# Mutating a nanobody against an endonuclease domain-containing protein

Target, an endonuclease domain-containing protein from Phenylobacterium sp.: MTEPEVMLWSRLRRRLPDEPVFRRQHPVGVYILDFFCPTARLAVEIDGHLHGEDAQRAHDERRDRWLVSQSLVVQRITASSVFEDVDEIADGLRILAASLAGQKP

Starting nanobody, numbered sequentially along its chain: QVQLVESGGGLVQAGGSLRLSCAASGFKSRSYIMYWYRQAPGKEREWVAAIFWVLDYKEYADSVKGRFTISRDNAKNTVYLQMNSLKPEDTAVYYCYVLQRSHYWGQGTQVTVSA

This is the structural model for those sequences.
């Protein structure tokens, strides 16, 4: 796992009662997701490559379309945002996972 | 103290547009979802749209998809709801809402769409 993946996993691995559970390195079809929350059907990808690379962007778009076709919500997160404030990212993902699992207030 | 203040409501003819604003202050963390809800007279309050502060995620109720757009301006700490192709059934009081540690509701802004 890359450094930002290690940082984020250290926050997401916690298992609390009634909170969504995240898994790491989760296979779906030919892809391996950085993180996955089954109850929310939430796929999380940390993007460390440079923004603006057309070939990589096209590949990511095909991957995201395929994941969406499997009823997954895809969250692509930059490595820089993880370095900036991993706790905010982790809290945001937990809140999103709860919302997707049908917990709209 | 957390505060949510809506603005931008008014009277508009069917097919018209309005932009609602929700100014937020007093939050300690950016890890929250901002929601728009609406309530028409005699009906239950219903969810309309949601936007995350720190994630790239927006969601819409089926009844407004393609007509409404939620967005935010981080510098102004404000969330917007752009409402296009308005219909009389969109008439309601619109509220912004945040659940972080507690429930926070704005005061509401009236939207009236005339036939």
């Amino acid at each position: 796992m890359t450094e930002p993946e290690v940082m984020l996993w250290s926050r997401l691995r916690r298992r609390l009662p009634d909170e969504p559970v995240f898994r790491r390195q989760h296979p779906v079809g030919v892809y391996i997701l950085d993180f996955f929350c089954p109850t929310a059907r939430l796929a999380v990808e940390i993007d460390g490559h440079l923004h603006g690379e057309d070939a990589q962007r096209a590949h990511d778009e095909r991957r995201d379309r395929w994941l969406v076709s499997q009823s997954l919500v895809v969250q692509r997160i930059t490595a820089s945002s993880v370095f900036e404030d991993v706790d905010e990212i982790a809290d945001g993902l937990r809140i999103l996972a709860a919302s997707l699992a049908g917990q709209k207030p | 103290q957390v505060q949510l203040v809506e603005s931008g409501g008014g009277l508009v003819q069917a097919g018209g547009s309005l932009r609602l604003s929700c100014a937020a202050s007093g939050f300690k963390s950016r890890s929250y979802i901002m929601y728009w809800y609406r309530q028409a007279p005699g009906k239950e309050r219903e969810w309309v749209a949601a936007i995350f502060w720190v994630l790239d995620y927006k969601e819409y109720a089926d009844s407004v998809k393609g007509r409404f757009t939620i967005s935010r301006d981080n510098a102004k700490n404000t969330v917007y709801l752009q409402m296009n192709s308005l219909k009389p059934e969109d008439t309601a009081v619109y509220y912004c809402y945040v659940l972080q540690r507690s429930h926070y509701w704005g005061q509401g802004t009236q939207v009236t769409v005339s036939a």

All structures and binding changes came from computational predictions of the interface, and none was measured.

## CDR1 and the contacts near the target's tail

The first step made Y32→R in the binder's CDR1 and E59→Y in CDR2. In predicted binding, this was a setback from the starting design, which was retained. Y32 had made no steady contact, whereas E59 had formed a salt bridge with target K104. Tyrosine cannot supply that negative charge, which may have mattered, but the variant could not be placed confidently on the target.

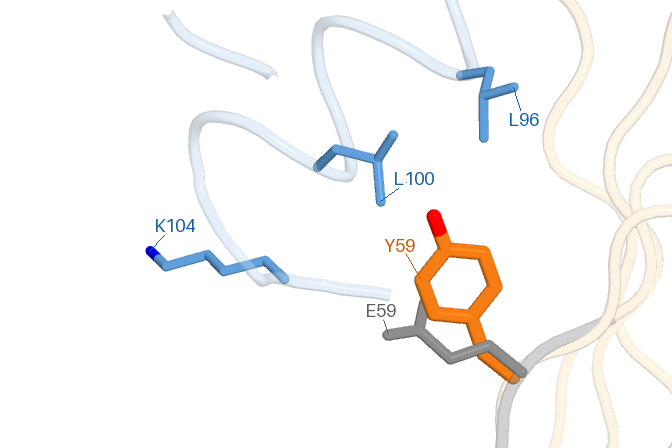
Binder E59→Y beside target L96, L100 and K104, with the old side chain gray, the new one orange and target residues blue. Here and below, any dashes link polar atoms that lie close in one sampled model; only those that persist from model to model count as bonds in the text.

Adding Y32→T and E59→D was expected to leave binding about the same, and neither was kept. T32 only grazed target I95. The shorter D59 lost the salt bridge to target K104, and the binder's framework W47 lost its packing against that lysine. These contacts were apparently dispensable here, so a broken bridge alone probably did not explain the first step.

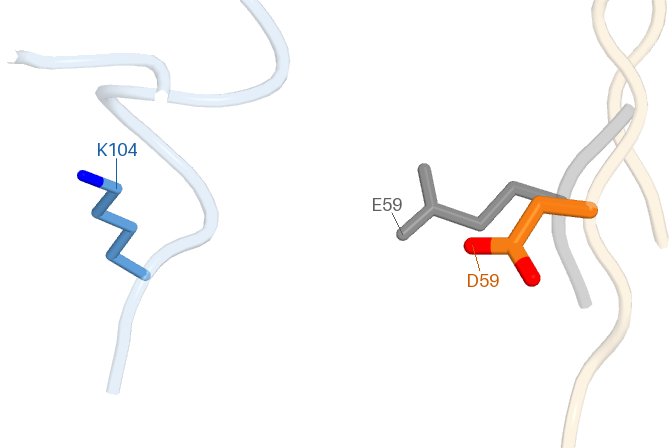
Binder E59→D beside target K104.

Next came S31→M in CDR1 with E59→Q, which the model saw as a large loss for binding, so both were dropped. S31 had hydrogen-bonded to the backbone of target E88 and rested against target D91. No reliable pose emerged for the variant. Methionine may have been too long for that spot, while glutamine removed the charge facing target K104.

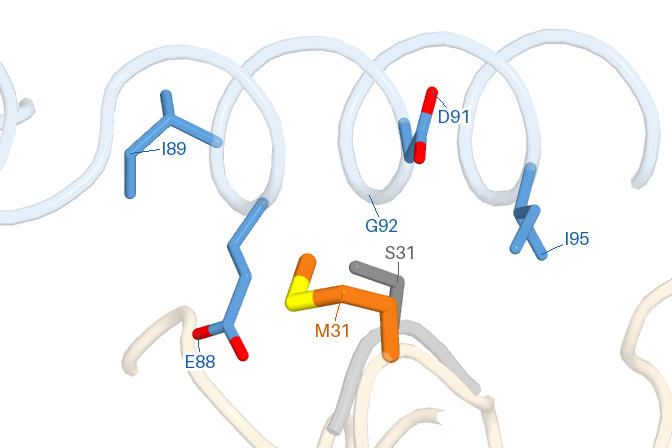
Binder S31→M among target E88, D91, G92 and I95.

For L55→S in CDR2 with Y97→W in CDR3, the predicted binding outlook was strongly negative, and the starting design stood. L55 had covered target G92, L93 and L96, and Y97 had lain against target P105. The variant's placement was uncertain, but serine would offer little to that nonpolar patch, and tryptophan might have crowded the proline.

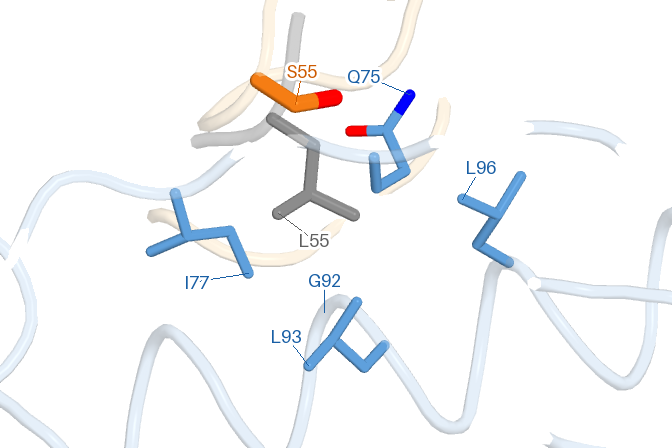
Binder L55→S near target G92, L93 and L96, with the variant laid onto the earlier design's pose.

## Along the target helix

With K28→T in CDR1 and F52→H in CDR2, modelled binding was stronger than in the starting design, and both were carried forward. Binder position 28 made no steady contact in either form. F52 had packed against target G92, I95 and L96; H52 stayed against G92 and hydrogen-bonded to its backbone, although binder R30 lost its backbone hydrogen bond to target E88. Having no side chain, glycine leaves a helix's backbone accessible, which plausibly suited a ring able to donate a hydrogen bond.

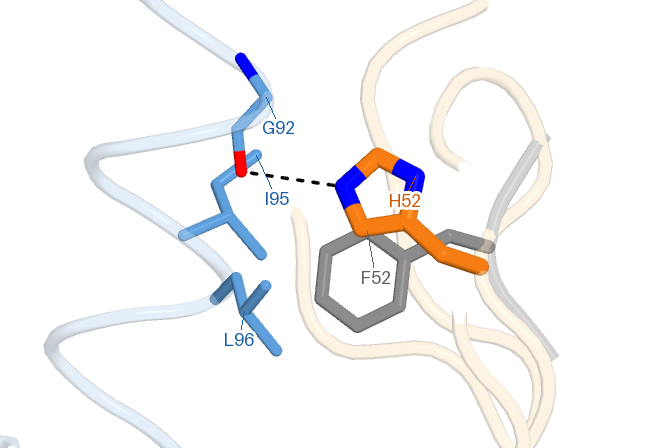
Binder F52→H facing target G92, I95 and L96.

According to the prediction, S31→A with the CDR2 mutation V54→L made the binder better at holding the target, and both joined the best design so far. A31 gave up serine's hydrogen bond but still touched target D91. L54 kept valine's contact with target E88 and also reached I89, while binder R30 regained its backbone bond to E88. A small nonpolar group may have been easier to bury at position 31 than a hydroxyl, though either mutation could have driven the gain.

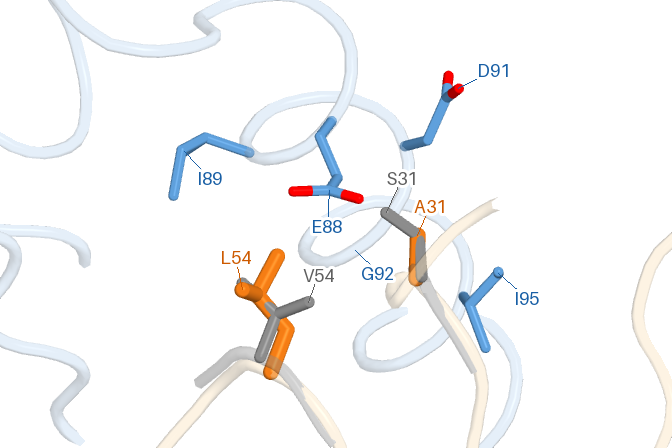
Binder S31→A and V54→L near target E88, I89 and D91.

The following step combined L54→I and K58→T, both in CDR2. In computed binding this improved on the best design so far, and both were adopted. I54 touched target E88 but no longer I89, binder position 58 remained without a steady partner, and the backbone bond from binder R30 disappeared again. The contacts did not explain this gain.

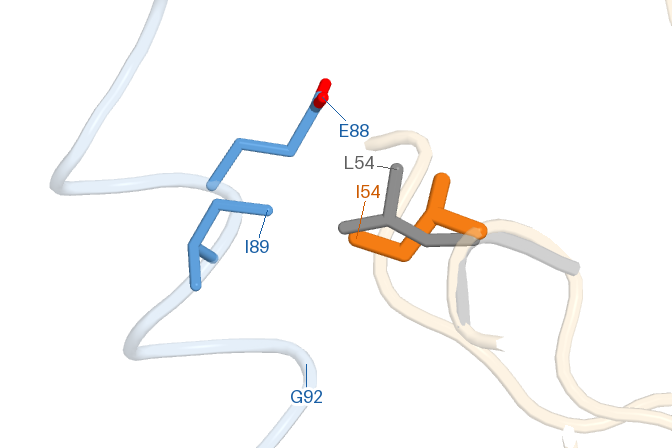
Binder L54→I beside target E88, I89 and G92.

Introducing H52→F with H103→E in CDR3 was expected to make binding much weaker, and the pair was discarded. F52 recovered its packing on target I95 but could not hydrogen-bond to G92. Binder Y57 lost target L100, while gains elsewhere included a salt bridge from binder R30 to target D85. Binder position 103 had no steady contact either way, so the result again suggested that histidine mattered, although the added negative charge could have contributed.

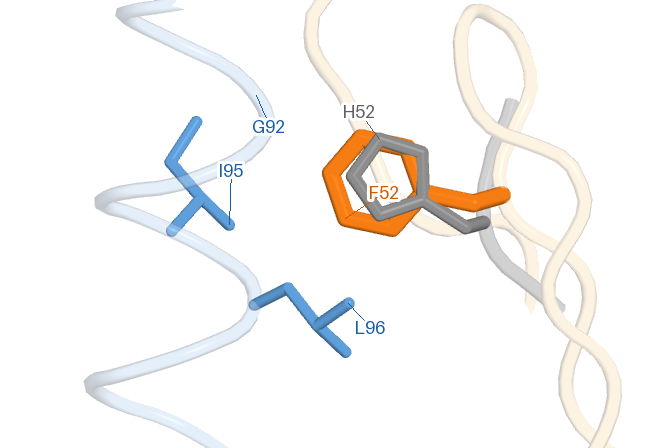
Binder H52→F facing target G92, I95 and L96.

As the model saw it, A31→S with I54→T was a large loss for binding, and neither was kept. S31 restored its hydrogen bond to the backbone of target E88, T54 still lay against that residue, and binder I33 gained target L96. Both mutations put hydroxyl groups where nonpolar side chains had been. Stripping water from them may have cost more than the restored bond repaid.

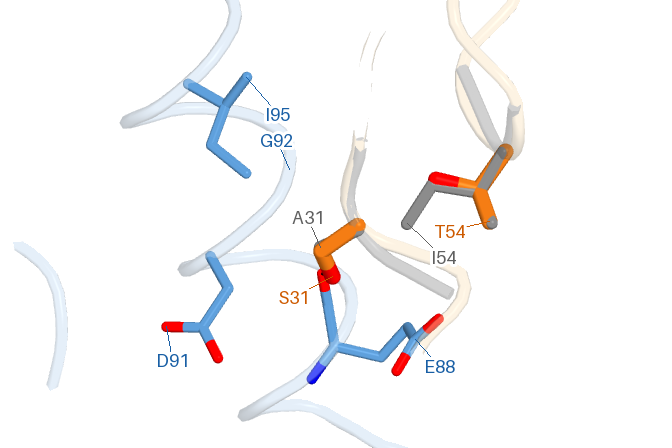
Binder A31→S and I54→T near target E88, D91 and G92.

The computed outlook for A31→H with Y97→W was strongly negative, leaving the best design so far unchanged. A31 had rested on target D91 and Y97 on target P105, but the variant had no trustworthy pose. Like methionine, histidine may have been too large at position 31. Tryptophan at 97 had also featured in an earlier loss, so the blame could not be assigned.

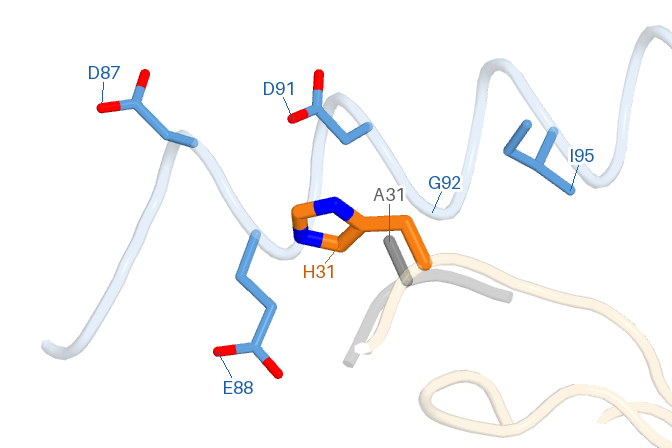
Binder A31→H among target D87, E88, D91 and I95.

In the variant with H52→S and I54→T, predicted binding was far weaker than in the best design so far, and it was set aside. S52 lost histidine's hydrogen bond to target G92 and its packing on G92 and L96, suggesting that a polar group needed enough reach here. T54 still touched target E88, but binder R30 lost its salt bridge to that residue, and binder Y57 lost target V73.

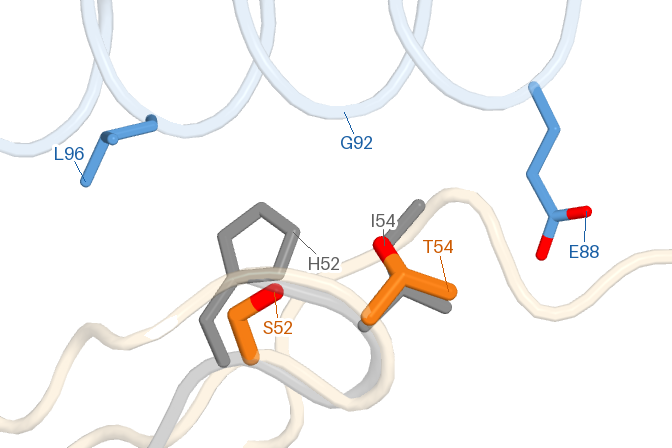
Binder H52→S and I54→T beside target E88, G92 and L96.

## Between the helix and the tail

According to the prediction, the CDR1 mutations I33→L and Y35→F made the binder worse at holding the target, so both were dropped. L33 added target L96 to the existing I95 contact, while F35 shifted from target P105 to K104. In the binder's framework, Y37 lost its hydrogen bond to the P105 backbone and W47 lost K104. Even conservative changes seemed able to disturb the hold on the target's tail.

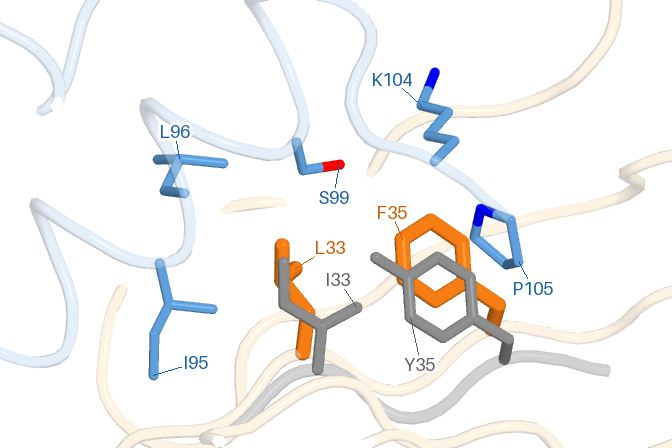
Binder I33→L and Y35→F near target I95, L96, K104 and P105.

In predicted binding, Y35→H with I54→V fell behind the best design so far and was not adopted. The smaller H35 no longer met target P105, and binder W47 again lost target K104. V54 kept the contact with target E88, which pointed toward position 35, although valine also undid a change made during earlier gains.

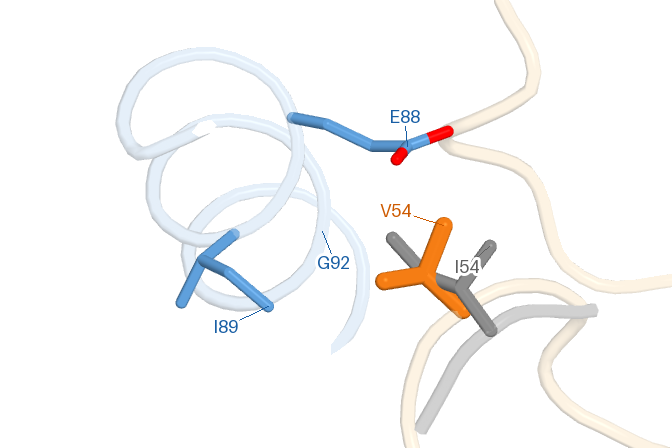
Binder I54→V beside target E88, I89 and G92.

## Around target E88 and I95

Adding R30→Y and I33→V in CDR1 was expected to weaken binding greatly, and neither was retained. R30 had packed against target E88 and formed a salt bridge with it, while I33 had contacted target I95. The model found no convincing placement for the variant. Losing the positive charge and shortening the nonpolar side chain were both plausible causes.

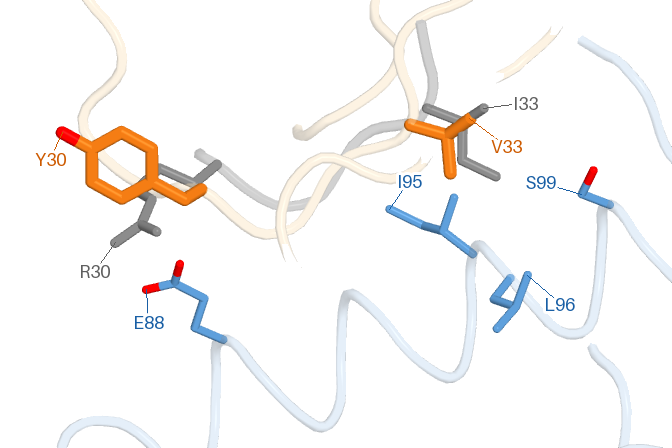
Binder R30→Y and I33→V near target E88, I95 and L96.

The model judged I54→K with D56→T, both in CDR2, a large loss for binding, and they were discarded. T56 preserved the hydrogen bond to target Q75, which used the binder's backbone. K54 touched target I89 instead of E88, and binder R30 lost its salt bridge. Placing a lysine near the glutamate thus created no new charge pair and may have disrupted the existing one.

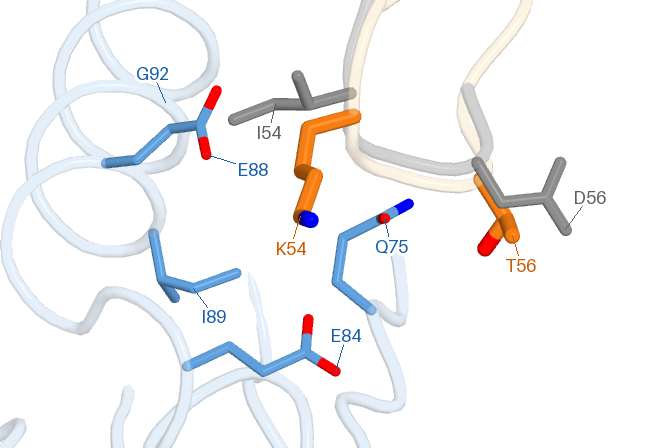
Binder I54→K and D56→T near target Q75, E88 and I89.

For R30→V with H52→W, the modelled binding outlook was sharply negative, and the best design so far stood. With no dependable pose, the cause could only be inferred. Valine could not replace arginine's charge pairing with target E88, and tryptophan may have been too bulky to reproduce histidine's bond to target G92.

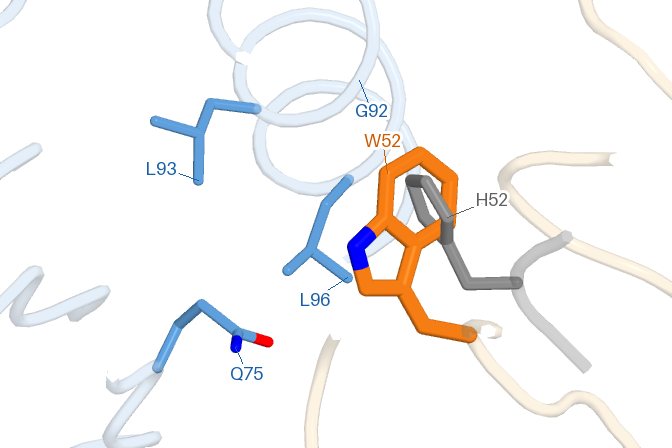
Binder H52→W among target Q75, G92, L93 and L96.

With R30→N and I33→R, the predicted hold on the target was far weaker than in the best design so far, so neither was kept. Again the binder could not be positioned with confidence. Asparagine removed the charge facing target E88, while the new arginine put a charge where isoleucine had met target I95, probably a poor match for that nonpolar surface.

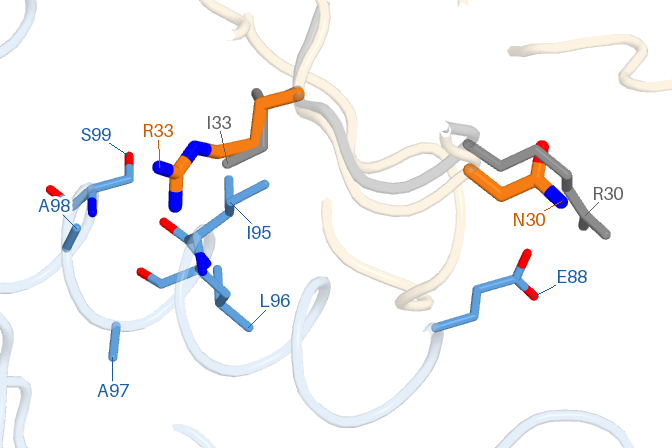
Binder R30→N and I33→R near target E88, I95 and L96, with the variant laid onto the earlier design's pose.

## The CDR1 tyrosines

According to the prediction, Y32→W with Y35→Q made the binder much worse at holding the target, and both were dropped. W32 only brushed target I95, as Y32 did in the best design so far. Q35 lost target P105, binder Y37 lost its hydrogen bond there, and binder W47 and E59 both let go of target K104. The ring of Y35 may have helped organize this whole group of contacts.

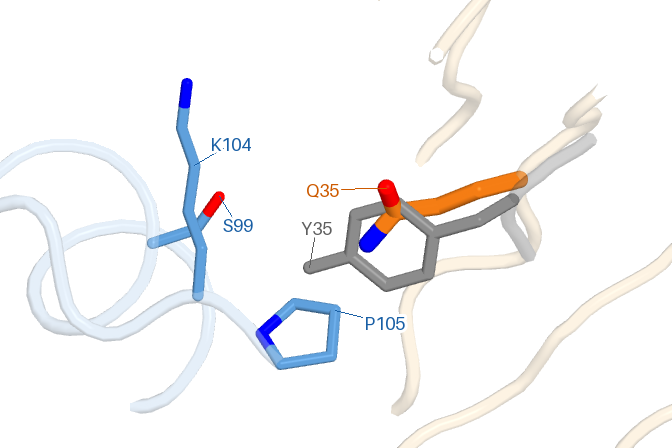
Binder Y35→Q near target S99, K104 and P105.

In computed binding, Y32→E with Y35→W was a major setback from the best design so far, which stayed in place. E32 lost the faint contact with target I95. W35 lay against target V73, L96 and L100 instead of P105, and the binder took a different pose. The larger ring may not have fitted the original arrangement, though the new charge could also have contributed.

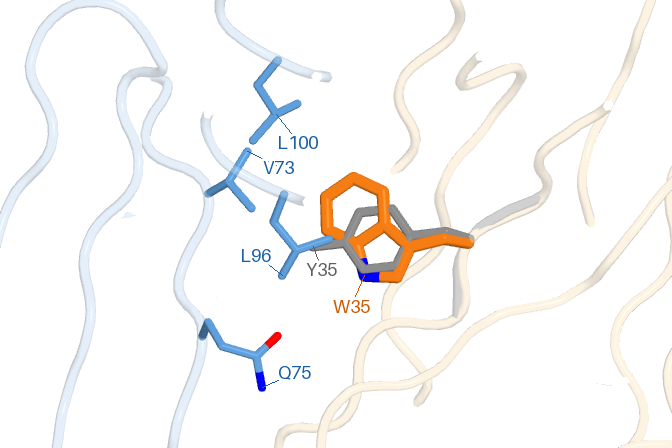
Binder Y35→W near target V73, L96 and L100, with the old binder laid onto the new pose.

## The whole interface

The overall best design carried K28→T, S31→A, F52→H, V54→I (by way of leucine) and K58→T. It was predicted to bind far better than the start, with moderate confidence in its modelled interface.

Final sequence: QVQLVESGGGLVQAGGSLRLSCAASGFTSRAYIMYWYRQAPGKEREWVAAIHWILDYTEYADSVKGRFTISRDNAKNTVYLQMNSLKPEDTAVYYCYVLQRSHYWGQGTQVTVSA

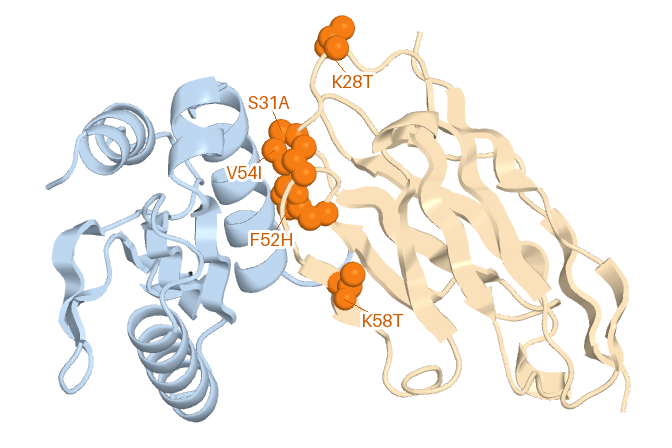
The final complex, with the target pale blue, the binder pale orange and side chains that differ from the start as orange spheres.

Because mutations came in pairs, each position's preference remained an inference. Along the target helix, the predictions favored a binder with histidine at 52 to bond to the G92 backbone, a small nonpolar alanine at 31 against D91, and arginine at 30 and isoleucine at 54 against E88. Nonpolar binder residues I33 and L55 covered target I95, L93 and L96. Nearby, binder Y57 spanned target V73, L96 and L100, and the backbone of binder D56 held target Q75.

At the tail, the predictions favored keeping binder tyrosines 35, 37 and 97 around target P105, while the contacts of binder W47 and E59 with target K104 seemed more negotiable. They argued against bulk at binder position 31, polar or charged side chains at 54, removing the charge at 30, and replacing H52 or Y35, even when new contacts appeared in exchange.